User: Which surface of thiopurine S-methyltransferase from Pseudomonas syringae pv. tomato does this nanobody cover?

Target: MHADFWQQRWRAGQIGFHQAQVNQDLQQYWPRLGLAPEARVLVPLCGKSQDMSWLIGQGCHVVGAELSETAVESYFSEHGVQPQITRQGDFSVYAAPGIEIWCGDFFALTSQDIGHCTAFYDRAALIALPADLRERYVQQLEALMPRECNGLLITLDYDQSRLEGPPFSVPPTWLQAFVSGNWNITKVGEHDALHSSPKALKAGVERLDEQVYVLARKLR

Starting nanobody: DVQLVESGGGLVQAGGSLRLSCAASGFSISSALVYWGRQAPGKGREWVSFIYKNGDRAAYASSVKGRFTISRDNAKNTLYLQMNNLKPEDTALYYCAKLFFEGGRLYDSWGQGTQVTVSS

Predicted complex (target, then binder):
């Protein structure tokens, strides 16, 4: 369901999760990570997100991971950049100045593949995953990131019984249970997103919060 | 006042070598992404090589990989391209470019370039 589901949506142009503009919370809260210049930044399940171009403009080197070839090709075509494409195992790696996108299964990536990424940016990645994959995703992210790293995470919090995702509800209690063991979690922002979600309104969802967290890996 | 000034181009026989320099001013090359590109006669621009930090990772277009080496000197604010085993197909205007984000998109600012001509 998951891999085929997202591939089909990209091919069919059903990409309502895609934002035409750079996410405002990214722009506001990214400086809180305090990153050195030229930081390598992992962007899991990146799609063709304009957020990657913003990160490049901040002097970051972006390492994207995306299963959909359609999404990856659209990113480069929309920016008028011809990537160099190479094979690395089961991945097609699309490279251009400031960015490399590993097109393939995120769960098959290794830290050797992506190099030393001192930060990550998670928007529309964790919340795109059904429950059985979310814990695995957190473990994979931890395996990919170095001992000293930071991240920016954006989640949704709503009554999952009213709306069947994706995107899924990932409430603060879930983060406490499955993330806080290895990460210090600081909420830096929260916004009411209900009235910008026609599906949620139609489903009778009474509260839909978009929540922004800075994660700092606990030293062990 | 952002400026990028390329030098080191010229006429060289196939199999020869050249070393290009890109002197940057008005910004630090360690705080922005700067890369080498080229434009052959009648062709569009293509990127050639870029570098992360002082060589932690370097990327190359497949047509030049193994022959070209990018490096930079942050103290001199200068980007370099060592070009070995040159081929006639490498004939192009070579330029360095700085990436910047504006108006929701990523753009390039180019220098004037330095001509490389490889004779057979």
């Amino acid at each position: 369901m998951h891999a085929d589901f997202w591939q089909q949506r990209w091919r069919a142009g059903q990409i309502g999760f895609h934002q035409a503009q750079v996410n405002q919370d990214l722009q506001q809260y990214w400086p809180r990570l305090g990153l050195a210049p030229e930081a390598r930044v992992l962007v899991p399940l990146c799609g063709k997100s304009q957020d990657m171009s913003w990160l490049i403009g901040q002097g970051c080197h972006v390492v994207g991971a995306e299963l959909s070839e359609t999404a990856v090709e659209s990113y480069f075509s929309e920016h008028g950049v011809q990537p160099q494409i190479t094979r690395q195992g089961d991945f097609s790696v699309y490279a251009a100045p400031g960015i490399e996108i590993w097109c393939g299964d995120f769960f098959a990536l290794t830290s050797q593949d992506i190099g030393h990424c001192t930060a990550f940016y998670d928007r529309a990645a964790l919340i795109a995953l059904p429950a059985d994959l979310r814990e695995r995703y957190v473990q994979q992210l931890e395996a990919l990131m170095p001992r000293e790293c930071n991240g920016l995470l954006i989640t949704l919090d709503y009554d999952q019984s009213r709306l069947e995702g994706p995107p899924f509800s990932v409430p603060p209690t879930w983060l406490q249970a499955f993330v806080s063991g290895n990460w210090n979690i600081t909420k830096v922002g929260e916004h009411d997103a209900l009235h910008s979600s026609p599906k949620a309104l139609k489903a009778g969802v009474e509260r839909l919060d978009e929540q922004v967290y800075v994660l700092a890996r606990k030293l062990r | 006042d952002v400026q990028l000034v390329e030098s080191g181009g010229g006429l060289v026989q196939a199999g020869g070598s050249l070393r290009l320099s890109c002197a940057a001013s008005g910004f630090s090359i360690s705080s922005a992404l700067v890369y080498w590109g080229r434009q052959a006669p009648g062709k569009g621009r293509e990127w050639v090589s870029f570098i992360y930090k002082n060589g932690d990772r370097a990327a190359y277009a497949s047509s030049v990989k193994g022959r070209f080496t990018i490096s930079r000197d942050n103290a001199k604010n200068t980007l370099y391209l060592q070009m070995n085993n040159l081929k006639p197909e490498d004939t192009a205007l070579y330029y360095c470019a700085k990436l910047f984000f504006e108006g929701g998109r990523l753009y390039d600012s180019w220098g004037q370039g330095t001509q490389v001509t490889v004779s057979s």

Advisor: It covers the target's helix around W54, loop residue E38, strand residues H61 and Q84, and the loop at P97. Numbering is sequential along each chain, not by antibody convention. All structures and outcomes here are computed, with nothing measured in a lab. Each round is compared with the reference, the best design so far.

User: Binder K53 touches target E38, R105 grazes target E78, and N54 and D56 lack steady contacts. K53R+N54R+D56L+R105K: keep or toss?

Advisor: Toss; predicted binding worsens. R53 and R54 make backbone hydrogen bonds to target E38, but the pose shifts and binder F50 leaves target A96. The rearrangement may cost more than it gains.

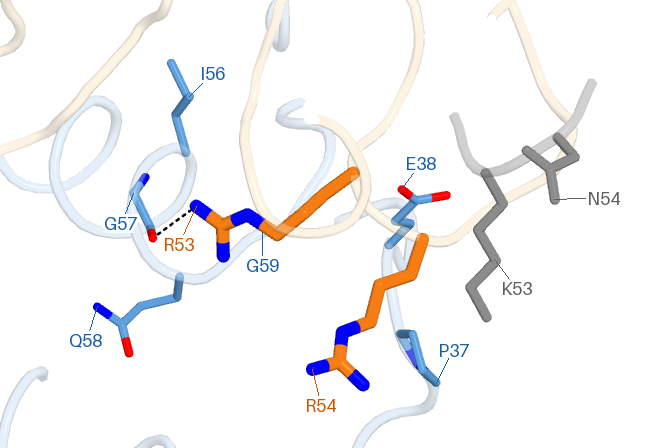
K53R+N54R near target E38 and G57, old binder overlaid on the new pose, with old side chains gray, new ones orange and target residues blue. Each close-up shows one of several predicted models, with close polar atoms joined by dashes; some don't hold up in repeat predictions, and the text doesn't count them.

User: Binder Y52 rests against target H61. Would Y52S+K53R+N54R+D56L lose grip?

Advisor: Yes, its modelled grip loosens. S52 hydrogen-bonds to target E38, but the binder moves again, and the ring contact with target H61 is gone. No single substitution can be blamed.

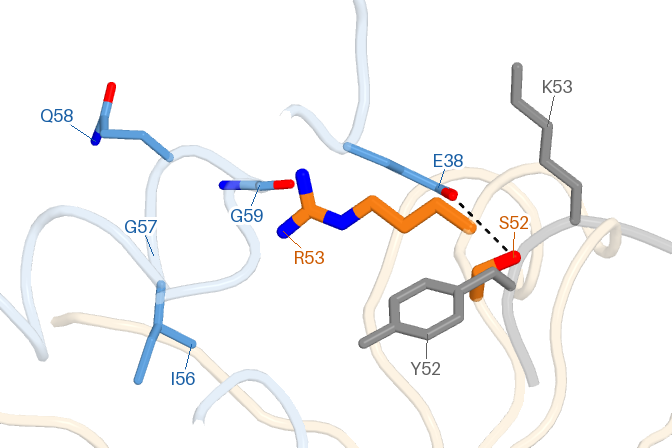
K53R+Y52S near target E38 and G59, old binder overlaid on the new pose.

User: Binder F101 lies against target V22, S53 and W54, S31 brushes target G59, and V34 has no steady partner. Claim: S31D+V34T+Y52S+F101L binds better. Agree?

Advisor: Disagree; it is predicted to bind far worse. The pose shifts, L101 retains only target W54, and S52 hardly reaches target E38. Losing two aromatic rings together may leave the interface poorly filled.

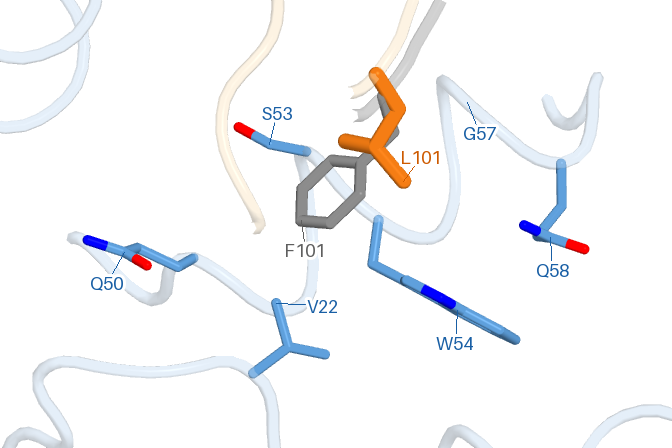
F101L beside target V22, S53 and W54.

User: Binder L33 touches target I56 and H61, and L106 also meets that isoleucine. Keep or toss L33S+F101M+R105N+L106T?

Advisor: Toss; computed binding falls sharply. No reliable pose emerges, so it is only an inference that too much hydrophobic surface disappears at once.

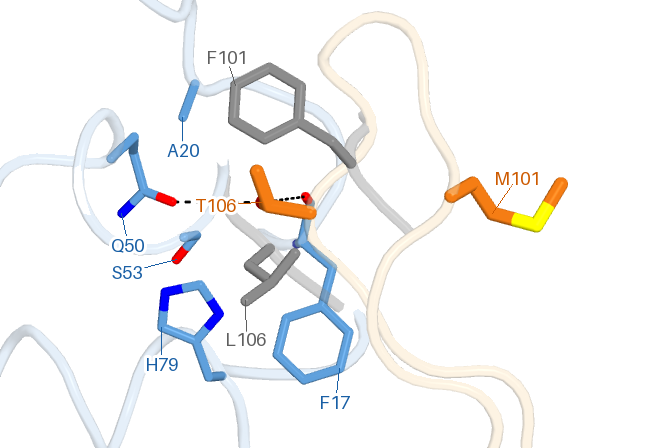
L106T+F101M with target F17, Q50 and S53, old binder overlaid on the new pose.

User: Binder K53 contacts target E38, while D56, E102 and D108 have no steady partners. Would K53R+D56L+E102G+D108S lose grip?

Advisor: No, its predicted grip tightens slightly, making it the reference. R53 keeps target E38 and adds G59. The other new residues make no lasting contact, though shedding three negative charges may help near an acidic target residue.

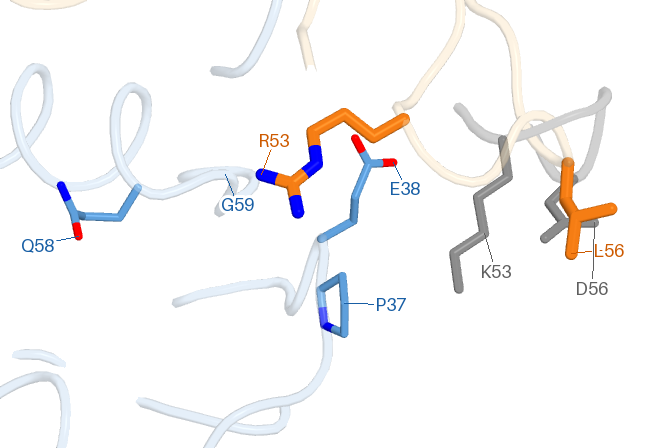
K53R+D56L near target E38 and G59, old binder overlaid on the new pose.

User: Binder Y52 now touches target E38 and hydrogen-bonds to H61. Binder N54 grazes target E38, as R105 does target E78 and H79. Claim: Y52S+N54R+R105K beats the reference.

Advisor: Disagree; predicted binding is about equal, so the reference stays. S52 and R54 hydrogen-bond to target E38, and K105 to the backbone of target E78. Losses, including binder W47's packing against target Q84, may offset this.

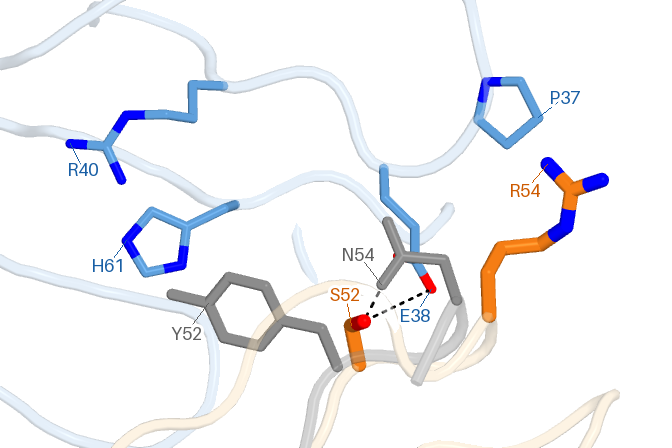
Y52S+N54R with target P37, E38 and H61.

User: Binder R57 sits near the like-charged target R40, N54 grazes target E38, and F101 covers target V22, S53 and W54. N54G+R57T+F101L: keep or toss?

Advisor: Either; computed binding is unaffected, and the reference stands. The charge conflict goes and G54's backbone bonds to target E38, while L101 loses target V22. These effects may cancel.

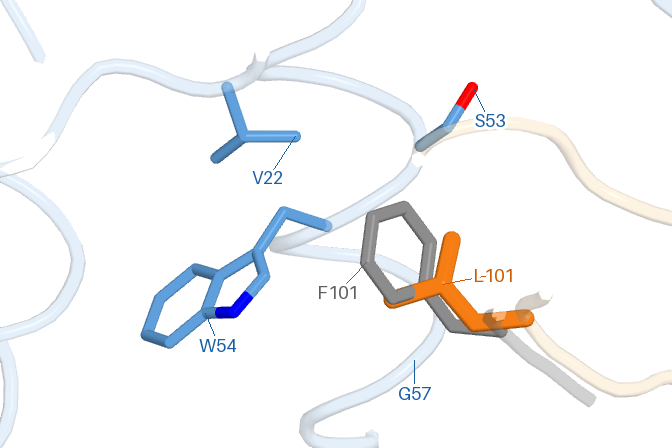
F101L against target V22, S53 and W54.

User: Binder I29 and S30 have no steady contacts, while Y52 meets target E38 and H61. Would I29F+S30G+Y52S loosen the hold?

Advisor: No, the modelled hold tightens, and this becomes the reference. S52 touches target E38, binder L33 regains target I56, and F50 reaches target G98. F29 and G30 still lack partners. They might reshape their loop, CDR1, but contacts alone don't explain the gain.

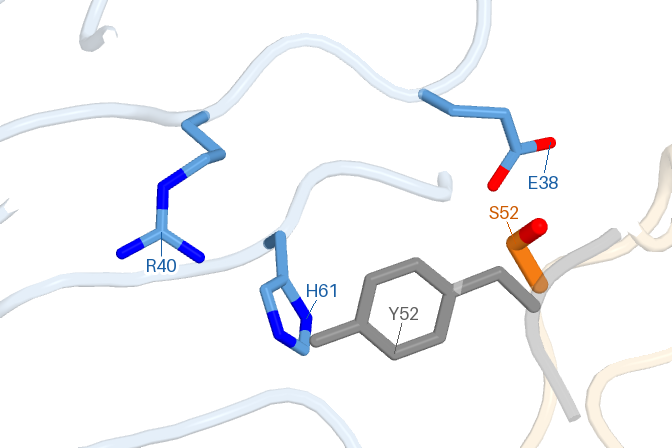
Y52S near target E38, R40 and H61.

User: Binder L33 meets target I56, Y35 target P97, and F50 target P97 and G98. Claim: L33Q+Y35V+F50M is a better binder.

Advisor: Disagree; predicted binding is far worse, with no dependable pose. Aromatic rings stack well against proline, so removing two from around target P97 while making position 33 polar plausibly dismantles a hydrophobic patch.

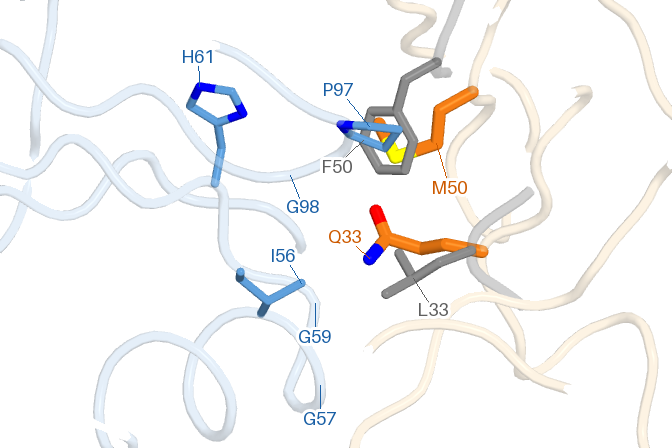
F50M+L33Q with target I56, H61 and P97.

User: Binder S28 has no steady partner, N54 skims target E38, and R105 skims target E78 and H79. Keep or toss S28T+N54R+R105K?

Advisor: Either; expected binding is much the same, so the reference remains. R54 lies against target P37 and E38, and K105 against target H79. Binder R53 loses its packing with target E38, so contacts may just be redistributed.

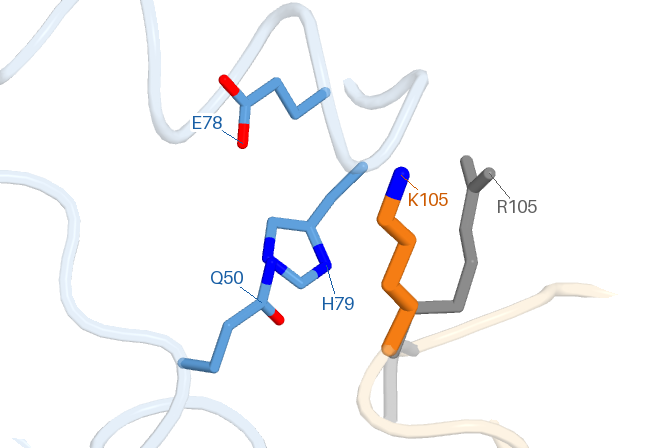
R105K near target Q50, E78 and H79.

User: Binder A32 and A58 also lack steady contacts. Would A32F+N54R+A58T+R105K lose grip?

Advisor: No, its computed grip tightens, and it becomes the reference. R54 again covers target P37 and E38, binder L33 moves to target P97, and F50 adds target A96. Since N54R+R105K brings no gain alongside S28T, F32 or T58 may help indirectly, though neither holds the target.

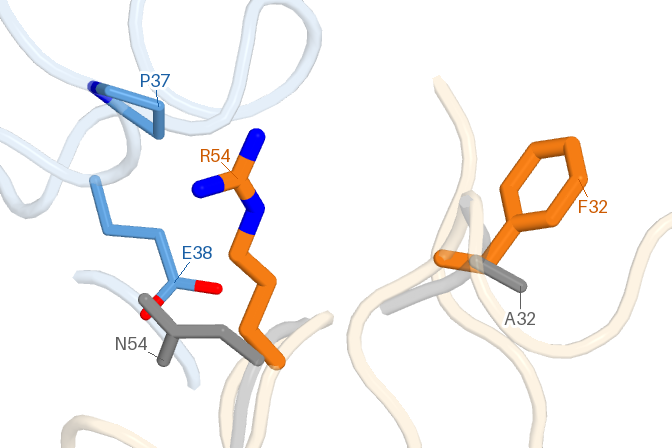
N54R+A32F with target P37 and E38.

User: Binder R53 contacts target E38, G57 and G59, R54 target P37 and E38, and L56 target E38, while G30 has no partner. Claim: reverting with G30S+R53K+R54N+L56D improves binding.

Advisor: Disagree; it is modelled as far worse. K53 and N54 still bond to target E38, but the bond to target G57 disappears and D56 puts a negative charge beside that glutamate. Repulsion is plausible now that position 56 reaches the target, unlike at the start.

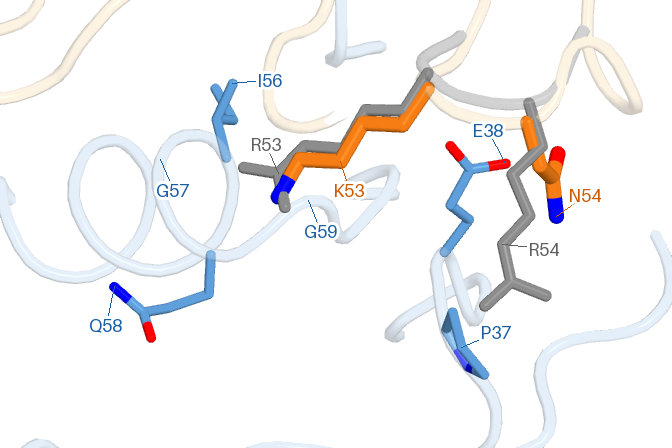
R53K+R54N near target P37, E38 and G57.

User: Binder S52, R53 and R54 all hydrogen-bond to target E38. S52Y+R53N+R54Y: keep or toss?

Advisor: Either; predicted binding holds level, and the reference is unchanged. N53 nearly loses contact, but Y52 bonds to target H61 and Y54 reproduces the arginine's contacts. Position 54 bonds through its backbone, which may explain its tolerance.

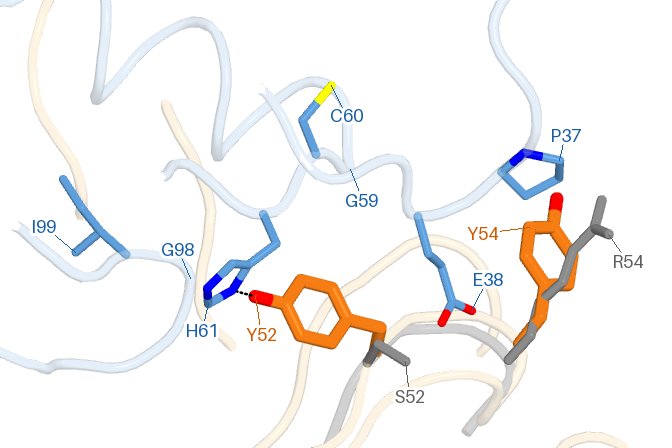
S52Y+R54Y with target P37, E38 and H61.

User: Binder L33 and F50 share target P97, with F50 also covering target H61, A96 and G98. Binder L56 and R57 contact target E38, the latter also target R40 and H61. Would L33T+F50D+L56Q+R57H lose grip?

Advisor: Yes, its modelled grip loosens greatly. Q56 and H57 retain target E38, but T33 disengages, D50 keeps only target P97, and binder W47 loses its bond to target A95. Burying a carboxylate in this hydrophobic patch is probably costly.

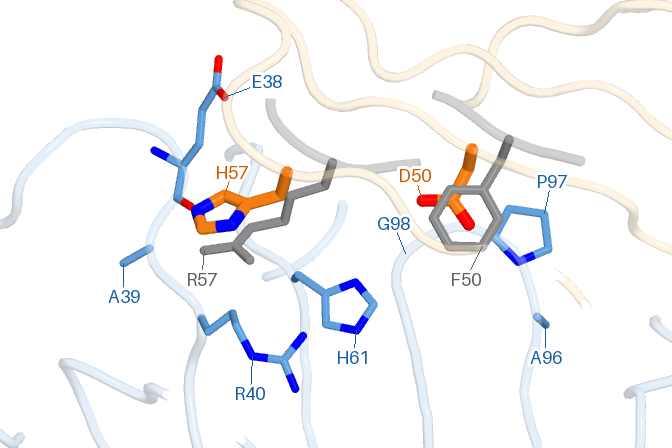
R57H+F50D with target E38, R40 and P97.

User: Binder L106 touches target S53 and I56, F50 covers the target's P97 patch, and S52 and R54 hold target E38. Claim: F50V+S52Y+R54K+L106T binds better.

Advisor: Disagree; it is predicted to be about equal, and isn't carried forward. V50 touches only target P97, but Y52 takes over target H61 and G98, perhaps compensating. K54 keeps the backbone bond, and T106 keeps the leucine's partners.

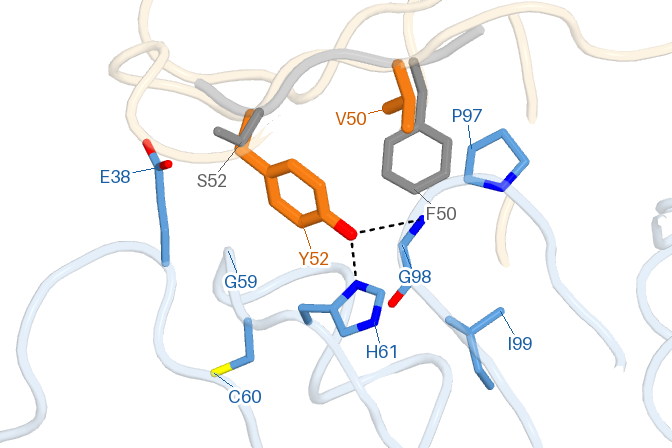
S52Y+F50V with target H61, P97 and G98.

User: Binder L33 touches target P97, R53 bonds to target E38 and G57, and F101 covers target V22, S53 and W54. Keep or toss L33Y+R53Y+F101Q?

Advisor: Toss; computed binding worsens. Y33 bonds to the target backbone at G59 and C60 but leaves P97, Y53 loses both hydrogen bonds, and Q101 loses target V22. The new bonds apparently don't repay those losses.

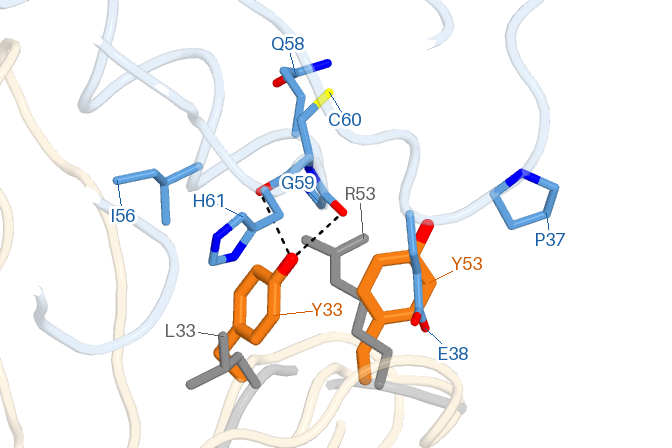
R53Y+L33Y near target E38, G59 and C60.

User: Which design comes out best?

Advisor: The one carrying I29F+S30G+A32F+Y52S+K53R+N54R+D56L+A58T+E102G+R105K+D108S. It has a confidently modelled interface and is predicted to bind far better than the start.

Final nanobody: DVQLVESGGGLVQAGGSLRLSCAASGFSFGSFLVYWGRQAPGKGREWVSFISRRGLRTAYASSVKGRFTISRDNAKNTLYLQMNNLKPEDTALYYCAKLFFGGGKLYSSWGQGTQVTVSS

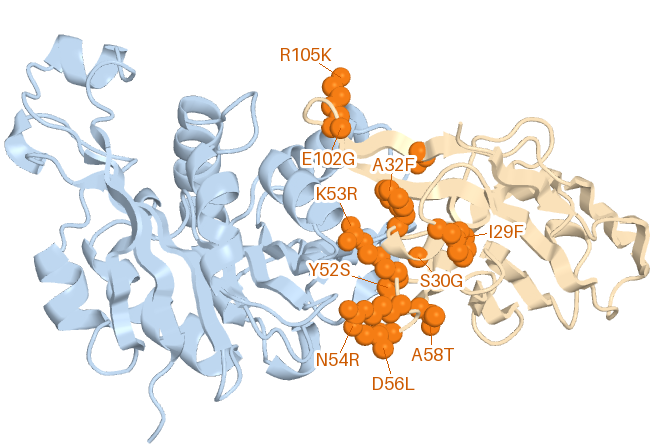
The final complex, target pale blue and binder pale orange, with substituted side chains as orange spheres.

User: What does this target want from a binder?

Advisor: The predictions favor a hydrophobic cluster around target P97, supplied by binder L33, Y35, W47, F50 and L99, with S62 bonding to target Q84. Valine at 50 is tolerated in a variant with Y52. Against the target's S53 helix, they favor binder F101 and L106, though L101 and T106 each appear in a neutral variant.

Around target E38, they favor backbone hydrogen bonds from the binder's CDR2 loop, serine or tyrosine at 52 and uncharged leucine at 56, while 54 accepts varied side chains. Gains also accompany substitutions without direct contacts, notably in CDR1.

They disfavor combinations that put aspartate at binder 50 or back at 56, replace L33 with a polar residue or tyrosine, or strip several hydrophobic contacts together. Every round combines substitutions, so these preferences remain inferences.